Mutating a nanobody against beta-ketoadipate enol-lactone hydrolase

Target, beta-ketoadipate enol-lactone hydrolase: MTLTHDLAGDGPSTVLLLHSGVCDRRMWDGQFHALAEAGHRVVRCDLRGFGDTPVDAPHTHADDVRDLLDHLGAAPAVVVGSSFGGEVALELAARHPGHVSALALLGSAMPGFVPSDALRAWGGREDELLEAGDLDGAVELNVDTWLGPEAGPEARALVREMQRRAFELQLAAPEEFSPVSPEVTADDLAGIEVPALVAVGAHDLPDFRAIADDLTRLLPGARRVDLDWAGHLPALERPEETARLLTAFLAEPAIR

Starting nanobody, numbered sequentially along the chain: EVQLVESGGGLVKPGGSLRLSCAASGFTFSLYIMAWFRQAPGKEREFVSAIRRRGITEYADSVKGRFTISRDNAKNSLYLQMNSLRAEDTAVYYCAAGGIVRAWYFEEWWISYWGQGTLVTVSS

Backbone model:
């Protein structure tokens, strides 16, 4: 099975866009075509259990992404990851180093990160809503938590739709088809030597700012960028600024 | 409101056995993935074992064949049977609840609830 994806542009190398846990490939609407018009071959995909990719087997997200890149003949790729998609990007780079030539991590999650009490309490609130069967409430909790105030009503409506779809797929899936998380240690992360942009919003949750600190320390090729205007999802909050950030990164000599 | 209370820790000789229990309250236990983690002095907390709602189990390589996780949904209880204990099993053992949808990313950062821990010491 191949992940559902869109492909645009042609160019000497591939840029792969990996979505956050509350989204699917549509979160990249503001960047996908802009990057292709800038001369890149661009792929965006739905991870298994999100958007249009069904849950039909046990899987590892990083292996699914490797298989997609192999199917497209697109390895190695520059991999852009948002939040959970950043964790998948790191797992891909650690397990399949020949598939990744550079990383751009936006408000990224990280394998092995220990959440704060506040983030755990947030998870408990989401669980309570799901226990009660209040899917609408759980969706709204996610929209309210992850989108910064600059995100407009269209971005809010899109995240609502994407998150509802993800919950529907995941709640309906046989338990045995849940993803397997690969073991990726701090030592494994330190072995990822490709250039890495570590971008985080100044207004992001403290946990994600702490992850950016850790990734900057752990990844030998890391360069940190703080986005004064951003919360957790810069691609949806300021689509054009995010597209310019990524275009500038891709134009750097080490990346081209 | 949510409580996870571990018991059954103690001092045991190498090769010995212990059974850990975790009593859960304040949430719908049967809907959650339940897990054991451990933390040795000076080390990061690490995954030991998990058991899903329908009884599917997972074990860290270091404990496979020696440890058995189980759950009793009627008693809101989680168990860890630890056999053939080794000095390197010395740690504080934590009961954990992984959330309803977090079967998709059962990692430490998505754990919703943690217990207080129970100390297991394996020493001659």
């Amino acid at each position: 099975m191949t992940l559902t994806h869109d492909l645009a542009g042609d160019g000497p190398s591939t840029v792969l866009l990996l979505h956050s846990g509350v989204c699917d490939r549509r979160m990249w609407d503001g960047q996908f075509h802009a990057l292709a018009e800038a001369g890149h071959r661009v792929v965006r995909c739905d991870l298994r259990g999100f958007g249009d990719t069904p849950v039909d087997a046990p899987h590892t997200h990083a292996d699914d992404v490797r298989d997609l890149l192999d199917h497209l003949g697109a390895a190695p790729a520059v991999v852009v990851g948002s939040s959970f998609g950043g964790e998948v990007a790191l797992e891909l780079a650690a397990r399949h180093p020949g598939h990744v030539s550079a990383l751009a991590l936006l408000g990224s999650a990280m394998p092995g990160f220990v959440p704060s009490d506040a983030l755990r309490a947030w998870g408990g609130r989401e669980d309570e809503l799901l226990e009660a069967g209040d899917l609408d409430g759980a969706v709204e909790l996610n929209v309210d938590t992850w989108l910064g105030p600059e995100a407009g009503p269209e971005a809010r409506a899109l995240v609502r739709e994407m998150q509802r779809r993800a919950f529907e797929l995941q709640l309906a899936a046989p338990e045995e088809f849940s993803p397997v998380s690969p073991e990726v240690t701090a030592d494994d992360l330190a072995g990822i030597e490709v250039p890495a942009l570590v971008a985080v919003g100044a207004h992001d949750l403290p946990d994600f700012r702490a992850i950016a600190d850790d990734l900057t320390r752990l990844l030998p090729g890391a360069r940190r960028v703080d986005l004064d205007w951003a919360g957790h999802l810069p691609a949806l909050e300021r689509p054009e600024e995010t597209a310019r950030l990524l275009t500038a990164f891709l134009a750097e000599p080490a990346i081209r | 409101e949510v409580q996870l209370v571990e018991s059954g820790g103690g001092l045991v000789k190498p090769g010995g056995s212990l059974r850990l229990s975790c009593a859960a309250s304040g949430f719908t236990f049967s809907l959650y993935i339940m897990a054991w983690f451990r933390q040795a002095p000076g080390k990061e907390r690490e995954f030991v074992s998990a058991i899903r709602r329908r009884g599917i189990t997972e074990y860290a390589d270091s404990v496979k064949g020696r440890f058995t996780i189980s759950r009793d949904n009627a008693k809101n209880s989680l168990y860890l049977q630890m056999n053939s204990l080794r000095a390197e099993d010395t740690a504080v053992y934590y009961c954990a609840a992984g959330g309803i949808v977090r079967a998709w990313y059962f990692e430490e950062w998505w754990i919703s609830y943690w217990g207080q821990g129970t100390l297991v010491t394996v020493s001659s």

All structures and binding effects described here were predicted by computation, and none was measured.

Round 1. In this binder, Ala103Gly made no appreciable difference to predicted binding. The alanine, in CDR3, only grazed target Pro179, and glycine did the same. Its methyl group therefore seemed to contribute little to the interface. The starting design was kept.

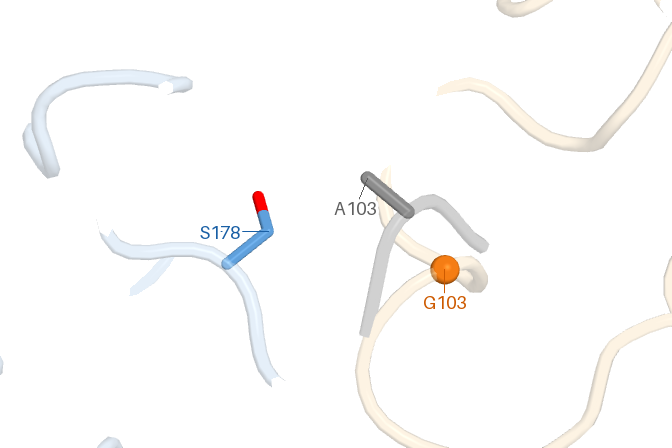
Binder mutation Ala103Gly beside target Ser178, with the old side chain in gray, the new one in orange and the target in blue. Throughout, dashed lines are the polar contacts of just the one model drawn; the text goes by what most predictions agree on, which may be fewer bonds.

Round 2. With Tyr32Phe, predicted binding stayed about level with the starting design. Both rings, in CDR1, lay against target Asp127 and Glu131, and elsewhere binder Trp104 picked up a contact with target Phe177. Phenylalanine is tyrosine without the hydroxyl, so ring packing appeared to be enough in this background. The mutation was not carried forward.

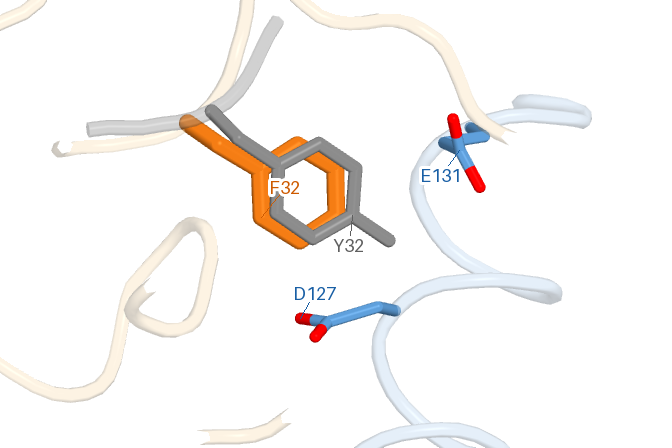
Binder mutation Tyr32Phe with target Asp127 and Glu131.

Round 3. Versus the starting design, the Ile33Val variant was predicted to be the stronger binder. Neither residue at this CDR1 position made a lasting contact with the target, so the contacts did not explain the gain. A smaller branched side chain may have let the neighboring loops settle differently. This variant became the best design so far.

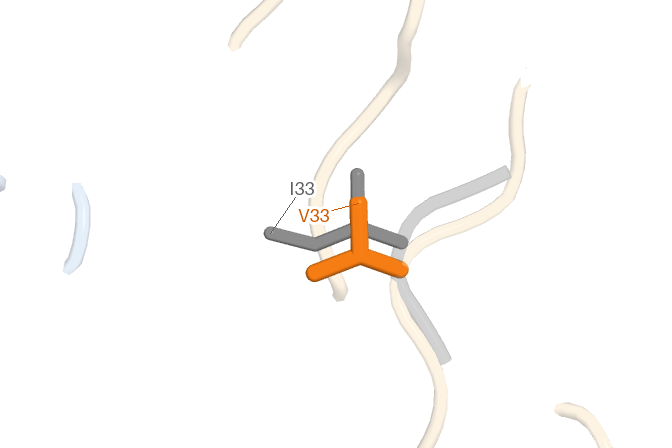
Binder mutation Ile33Val, with no target residue near enough to be drawn.

Round 4. Modelled engagement of the target strengthened with the CDR3 pair Trp104Leu and Glu107Gly. The tryptophan had spread across target Val55, Gln170, Ala173, Ser178 and Pro179, whereas leucine rested only on Ser178. The glutamate had sat near target Glu87 and Glu91, which share its negative charge, while glycine merely brushed target Ser181. Nearby, binder Arg102 gained packing against target Glu126 and a hydrogen bond to target Asn142, and binder Tyr105 exchanged target Phe84 for Gln170. Relief of charge repulsion and a better seating of the loop were both plausible causes, but neither mutation was tested alone. Both were carried forward with Val33.

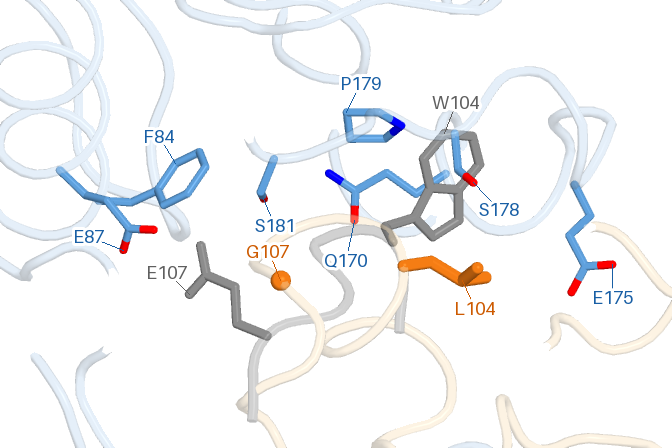
Binder mutations Trp104Leu and Glu107Gly among target Phe84, Glu87, Gln170, Glu175, Ser178, Pro179 and Ser181.

Round 5. In this binder, Tyr32Asn sharply reduced predicted binding. In the best design so far, the tyrosine lay against target Asp127 and hydrogen-bonded to target Glu131. The variant could not be placed reliably on the target, so its contacts were unknown. Since phenylalanine had been tolerated earlier, the likely problem was the replacement of a broad ring by a short polar side chain. Tyrosine was retained.

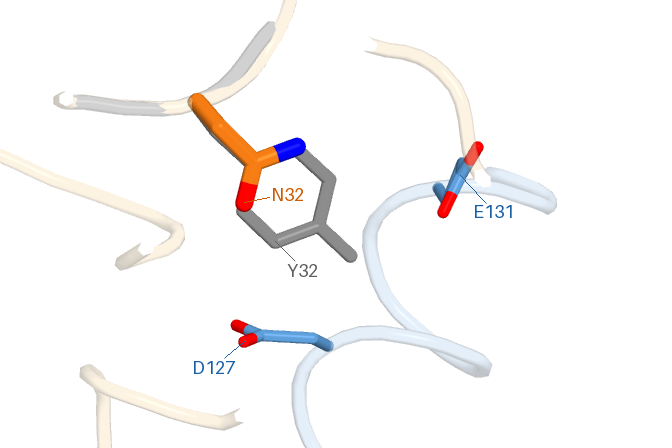
Binder mutation Tyr32Asn, with the variant laid onto the earlier design's pose beside target Asp127 and Glu131.

Round 6. With Ser112His, predicted binding deteriorated relative to the best design so far. Histidine kept the hydrogen bond that this CDR3 serine made to target Asp127 and added packing against target Gly123. However, binder Ile100 lost its packing against target Asp127, and binder Arg52 and Tyr105 lost, respectively, a hydrogen bond and packing with target Ser178. Making room for the ring may have shifted the binder, so that a local gain cost contacts elsewhere. Serine stayed.

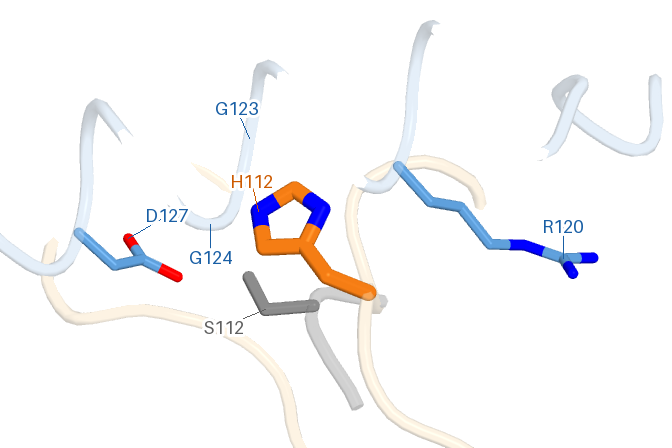
Binder mutation Ser112His with target Arg120, Gly123, Gly124 and Asp127.

Round 7. Versus the best design so far, the variant with Arg52Asn and Phe106Met was predicted to be a much weaker binder. Binder Arg52, in CDR2, had hydrogen-bonded to the backbone of target Glu175, Ser178 and Pro179 and to the Ser178 side chain. Binder Phe106, in CDR3, had nestled against target Gly21, Phe50 and Phe84. No dependable bound structure emerged for the variant. Asparagine lacks arginine's reach and charge, and methionine lacks a ring to set against the target's phenylalanines, so either change could have been responsible. Both were discarded.

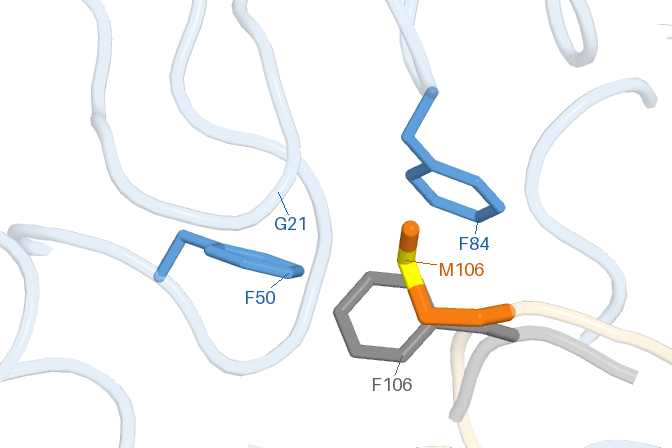
Binder mutation Phe106Met with target Gly21, Phe50 and Phe84.

Round 8. Computed engagement of the target by the Arg102Val variant fell steeply. This CDR3 arginine had lain along target Trp122 and Glu126, forming a salt bridge with Glu126 and a hydrogen bond with target Asn142. The variant's position on the target was too uncertain to interpret. Valine is short and nonpolar, and it probably failed because this site called for a long side chain with a charged, hydrogen-bonding tip. Arginine was kept.

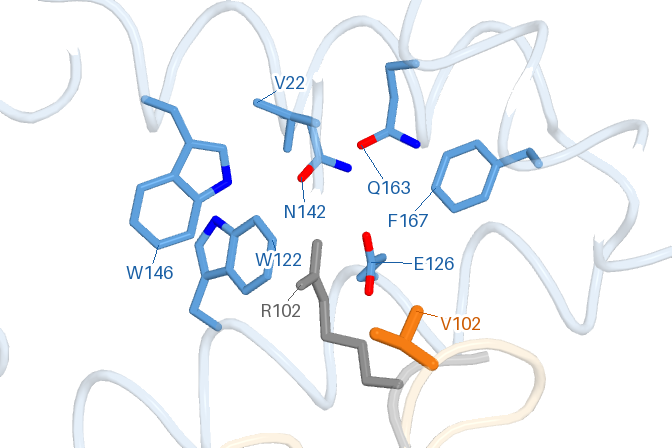
Binder mutation Arg102Val with target Val22, Trp122, Glu126, Asn142, Trp146, Gln163 and Phe167.

Round 9. In this binder, Arg52Tyr greatly reduced predicted binding. Tyrosine still leaned on target Glu175 but made none of arginine's hydrogen bonds to the target stretch from Glu175 to Pro179. Binder Arg102 also lost its packing against target Glu126. Binder Asp61 was no longer near the like-charged target Glu183, but any relief was evidently too small to compensate. Arginine's guanidinium group can donate hydrogen bonds to several backbone oxygens at once, which a phenol cannot, and this probably accounted for the loss. The mutation was rejected.

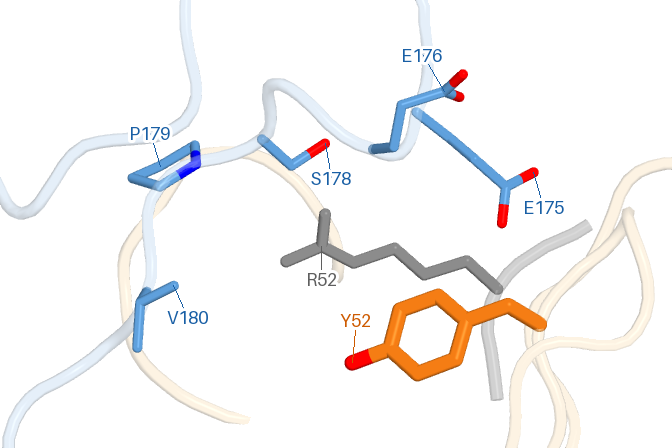
Binder mutation Arg52Tyr with target Glu175, Glu176, Ser178, Pro179 and Val180.

Round 10. With Gly98Lys, predicted binding declined relative to the best design so far. Neither residue, at the base of CDR3, touched the target consistently. Elsewhere, binder Trp110 gained contact with target Pro115 and binder Asp61 moved clear of target Glu183, but target Ser178 lost a hydrogen bond from binder Arg52 and its packing with binder Tyr105. The effect was presumably indirect, with a long side chain altering a loop shape that glycine had allowed. Glycine remained.

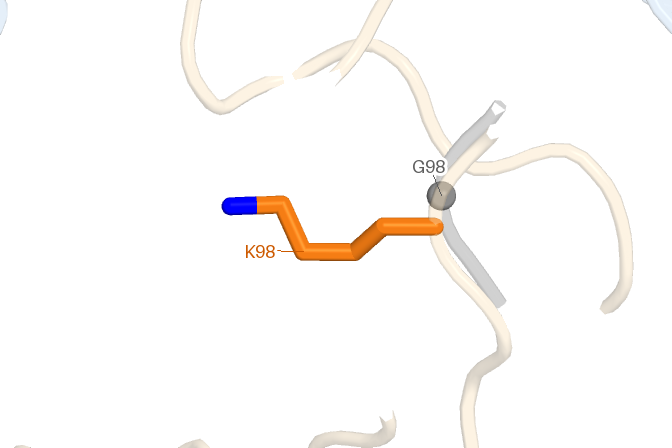
Binder mutation Gly98Lys, with no target residue close enough to be shown.

Round 11. Versus the best design so far, the Arg52Gln variant was expected to be the weaker binder. Glutamine kept contact with target Glu175 but lost the hydrogen bonds to target Glu175, Ser178 and Pro179, and binder Tyr105 came away from target Ser178. The penalty was smaller than with tyrosine, a difference the contacts did not clearly explain. Even a flexible hydrogen-bond donor seemed unable to stand in for the longer, charged arginine, which was retained.

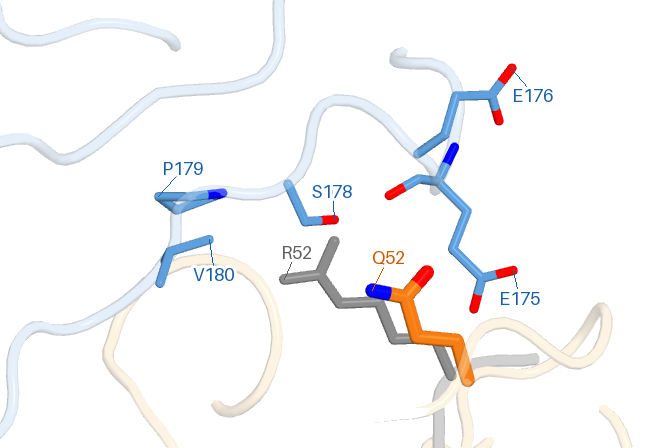
Binder mutation Arg52Gln beside target Glu175, Glu176, Ser178, Pro179 and Val180.

Round 12. Modelled engagement of the target by the Phe27Asn variant dropped sharply. This CDR1 phenylalanine had only skimmed target Glu131, and asparagine made no stable contact. Its neighbor, binder Thr28, lost a backbone hydrogen bond to that glutamate. An aromatic residue at the start of CDR1 often packs into the nanobody itself, so the ring may have mattered by holding the loop in shape. Phenylalanine was kept.

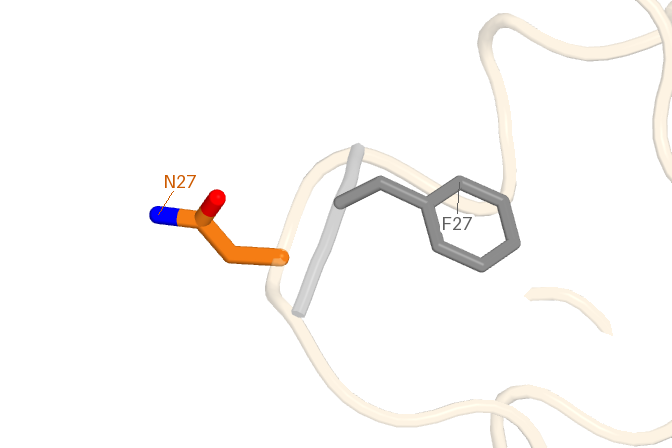
Binder mutation Phe27Asn, with the old binder laid onto the new pose and no target residue near enough to be drawn.

Round 13. In this binder, Leu104Tyr reduced predicted binding. Leucine had touched target Ser178, whereas tyrosine reached target Phe50, Val55, Gln170 and Pro179. Binder Arg102 gained a salt bridge with target Asp127 but lost its packing against target Trp122 and Glu126. The large ring may have bought its wider contact by unsettling that arginine. This reading agreed with round 4, where the arginine gained contacts as tryptophan left position 104, although a second mutation was involved there. Leucine stayed.

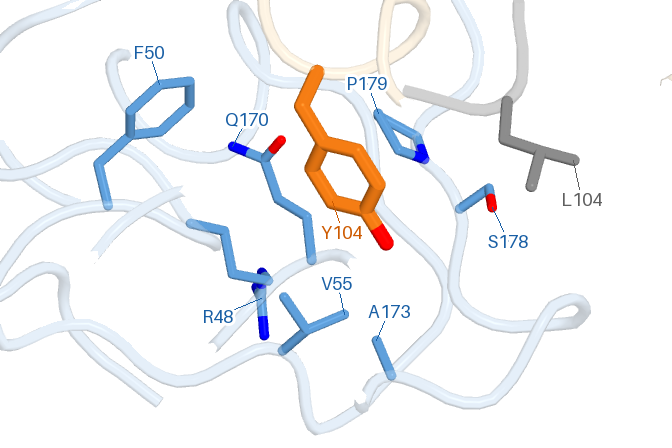
Binder mutation Leu104Tyr, with the old binder laid onto the new pose, among target Arg48, Phe50, Val55, Gln170, Ala173, Ser178 and Pro179.

Round 14. With Arg52Thr, predicted binding deteriorated greatly relative to the best design so far. Threonine touched and hydrogen-bonded to target Glu175, but the bonds to target Ser178 and Pro179 were gone. Binder Tyr105 again left target Ser178, while binder Trp109 gained contact with target Ala109. Threonine was apparently too short to span the stretch of backbone that arginine had held, and it was not adopted.

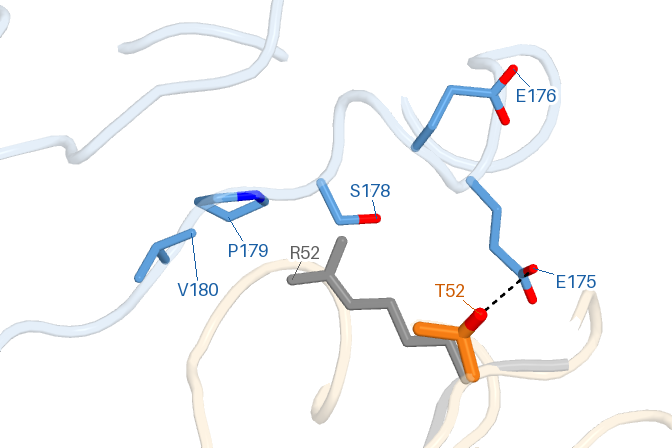
Binder mutation Arg52Thr with target Glu175, Glu176, Ser178, Pro179 and Val180.

Round 15. Versus the best design so far, the Arg52His variant was predicted to be by far the weaker binder. Histidine retained only packing against target Glu175, and binder Tyr105 once more lost contact with target Ser178. Histidine is shorter than arginine and mostly uncharged at neutral pH, so it probably shared the shortcomings of the other replacements here. The best design so far was unchanged.

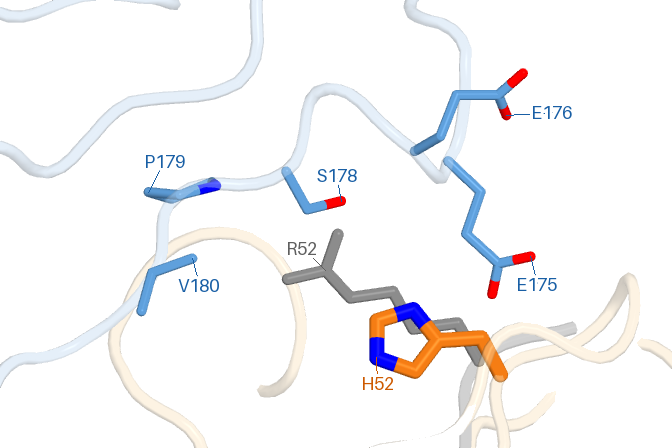
Binder mutation Arg52His beside target Glu175, Glu176, Ser178, Pro179 and Val180.

Round 16. Computed engagement of the target by the variant with Tyr32Trp and Gly107Ser weakened severely. Tryptophan lay against target Asp127 and Glu131 and kept a hydrogen bond to Glu131, but binder Ile100 lost its packing against target Asp127. Serine lacked even glycine's faint contact with target Ser181. The larger ring may have crowded its neighbors, or serine may have restricted a CDR3 conformation open to glycine. The two effects could not be separated, and neither mutation was kept.

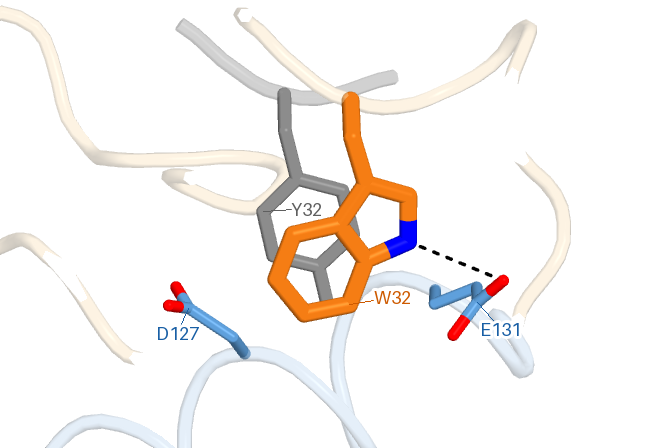
Binder mutation Tyr32Trp with target Asp127 and Glu131.

Round 17. In this binder, Arg54Thr boosted predicted binding. In the best design so far, this CDR2 arginine had touched target Glu175 and bonded to it through its own backbone, without forming a salt bridge. Threonine preserved both contacts and added a side-chain hydrogen bond to the same glutamate. Binder Trp110 gained contact with target Pro115, while binder Leu104 and Trp109 left target Ser178 and Phe113, respectively. A short, well-placed hydroxyl seemed to serve better here than a long side chain with an unpaired charge. The mutation was carried forward.

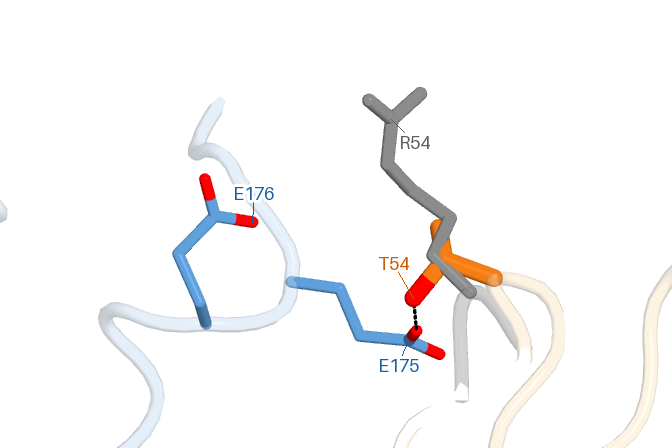
Binder mutation Arg54Thr with target Glu175 and Glu176.

The best design overall combined Ile33Val, Arg54Thr, Trp104Leu and Glu107Gly. It was predicted to bind far better than the starting nanobody, although confidence in its modelled interface was only moderate.

Final sequence: EVQLVESGGGLVKPGGSLRLSCAASGFTFSLYVMAWFRQAPGKEREFVSAIRRTGITEYADSVKGRFTISRDNAKNSLYLQMNSLRAEDTAVYYCAAGGIVRALYFGEWWISYWGQGTLVTVSS

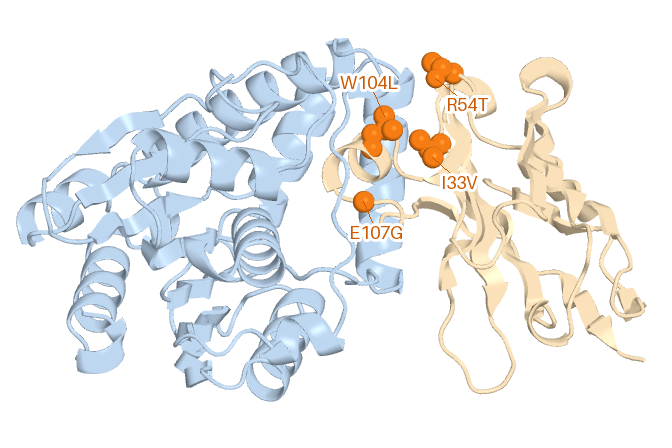
The whole final complex, with the target in pale blue, the binder in pale orange and the side chains that differ from the start as orange spheres.

Against this target, the predictions favored a binder that met acidic side chains and exposed backbone with well-placed hydrogen-bond donors. Binder Arg52 held the target segment around Glu175 and Ser178, and every replacement lowered predicted binding. Beside it, binder Arg53 formed a salt bridge with target Glu175, while position 54 preferred threonine to another arginine. Binder Arg102 provided a second anchor at target Trp122, Glu126 and Asn142. Along the target helix bearing Asp127 and Glu131, the predictions favored tyrosine or phenylalanine at binder position 32 and a small serine at 112, alongside binder Thr28, Leu31 and Ile100.

Nonpolar contact came from binder Val101 against target Leu130, Phe167 and Leu171, and from binder Phe106 against target Phe50 and Phe84, though neither binder residue was tested alone. Among binder residues with little direct contact, the predictions favored Phe27, Val33 and Gly98, probably for loop shape, and Gly107 together with Leu104. They argued against replacing either anchoring arginine, trading the rings at binder positions 27 and 32 for a small polar residue, and adding bulk at 98, 104 or 112. Less certainly, they also disfavored an acidic residue at binder position 107, close to target Glu87 and Glu91.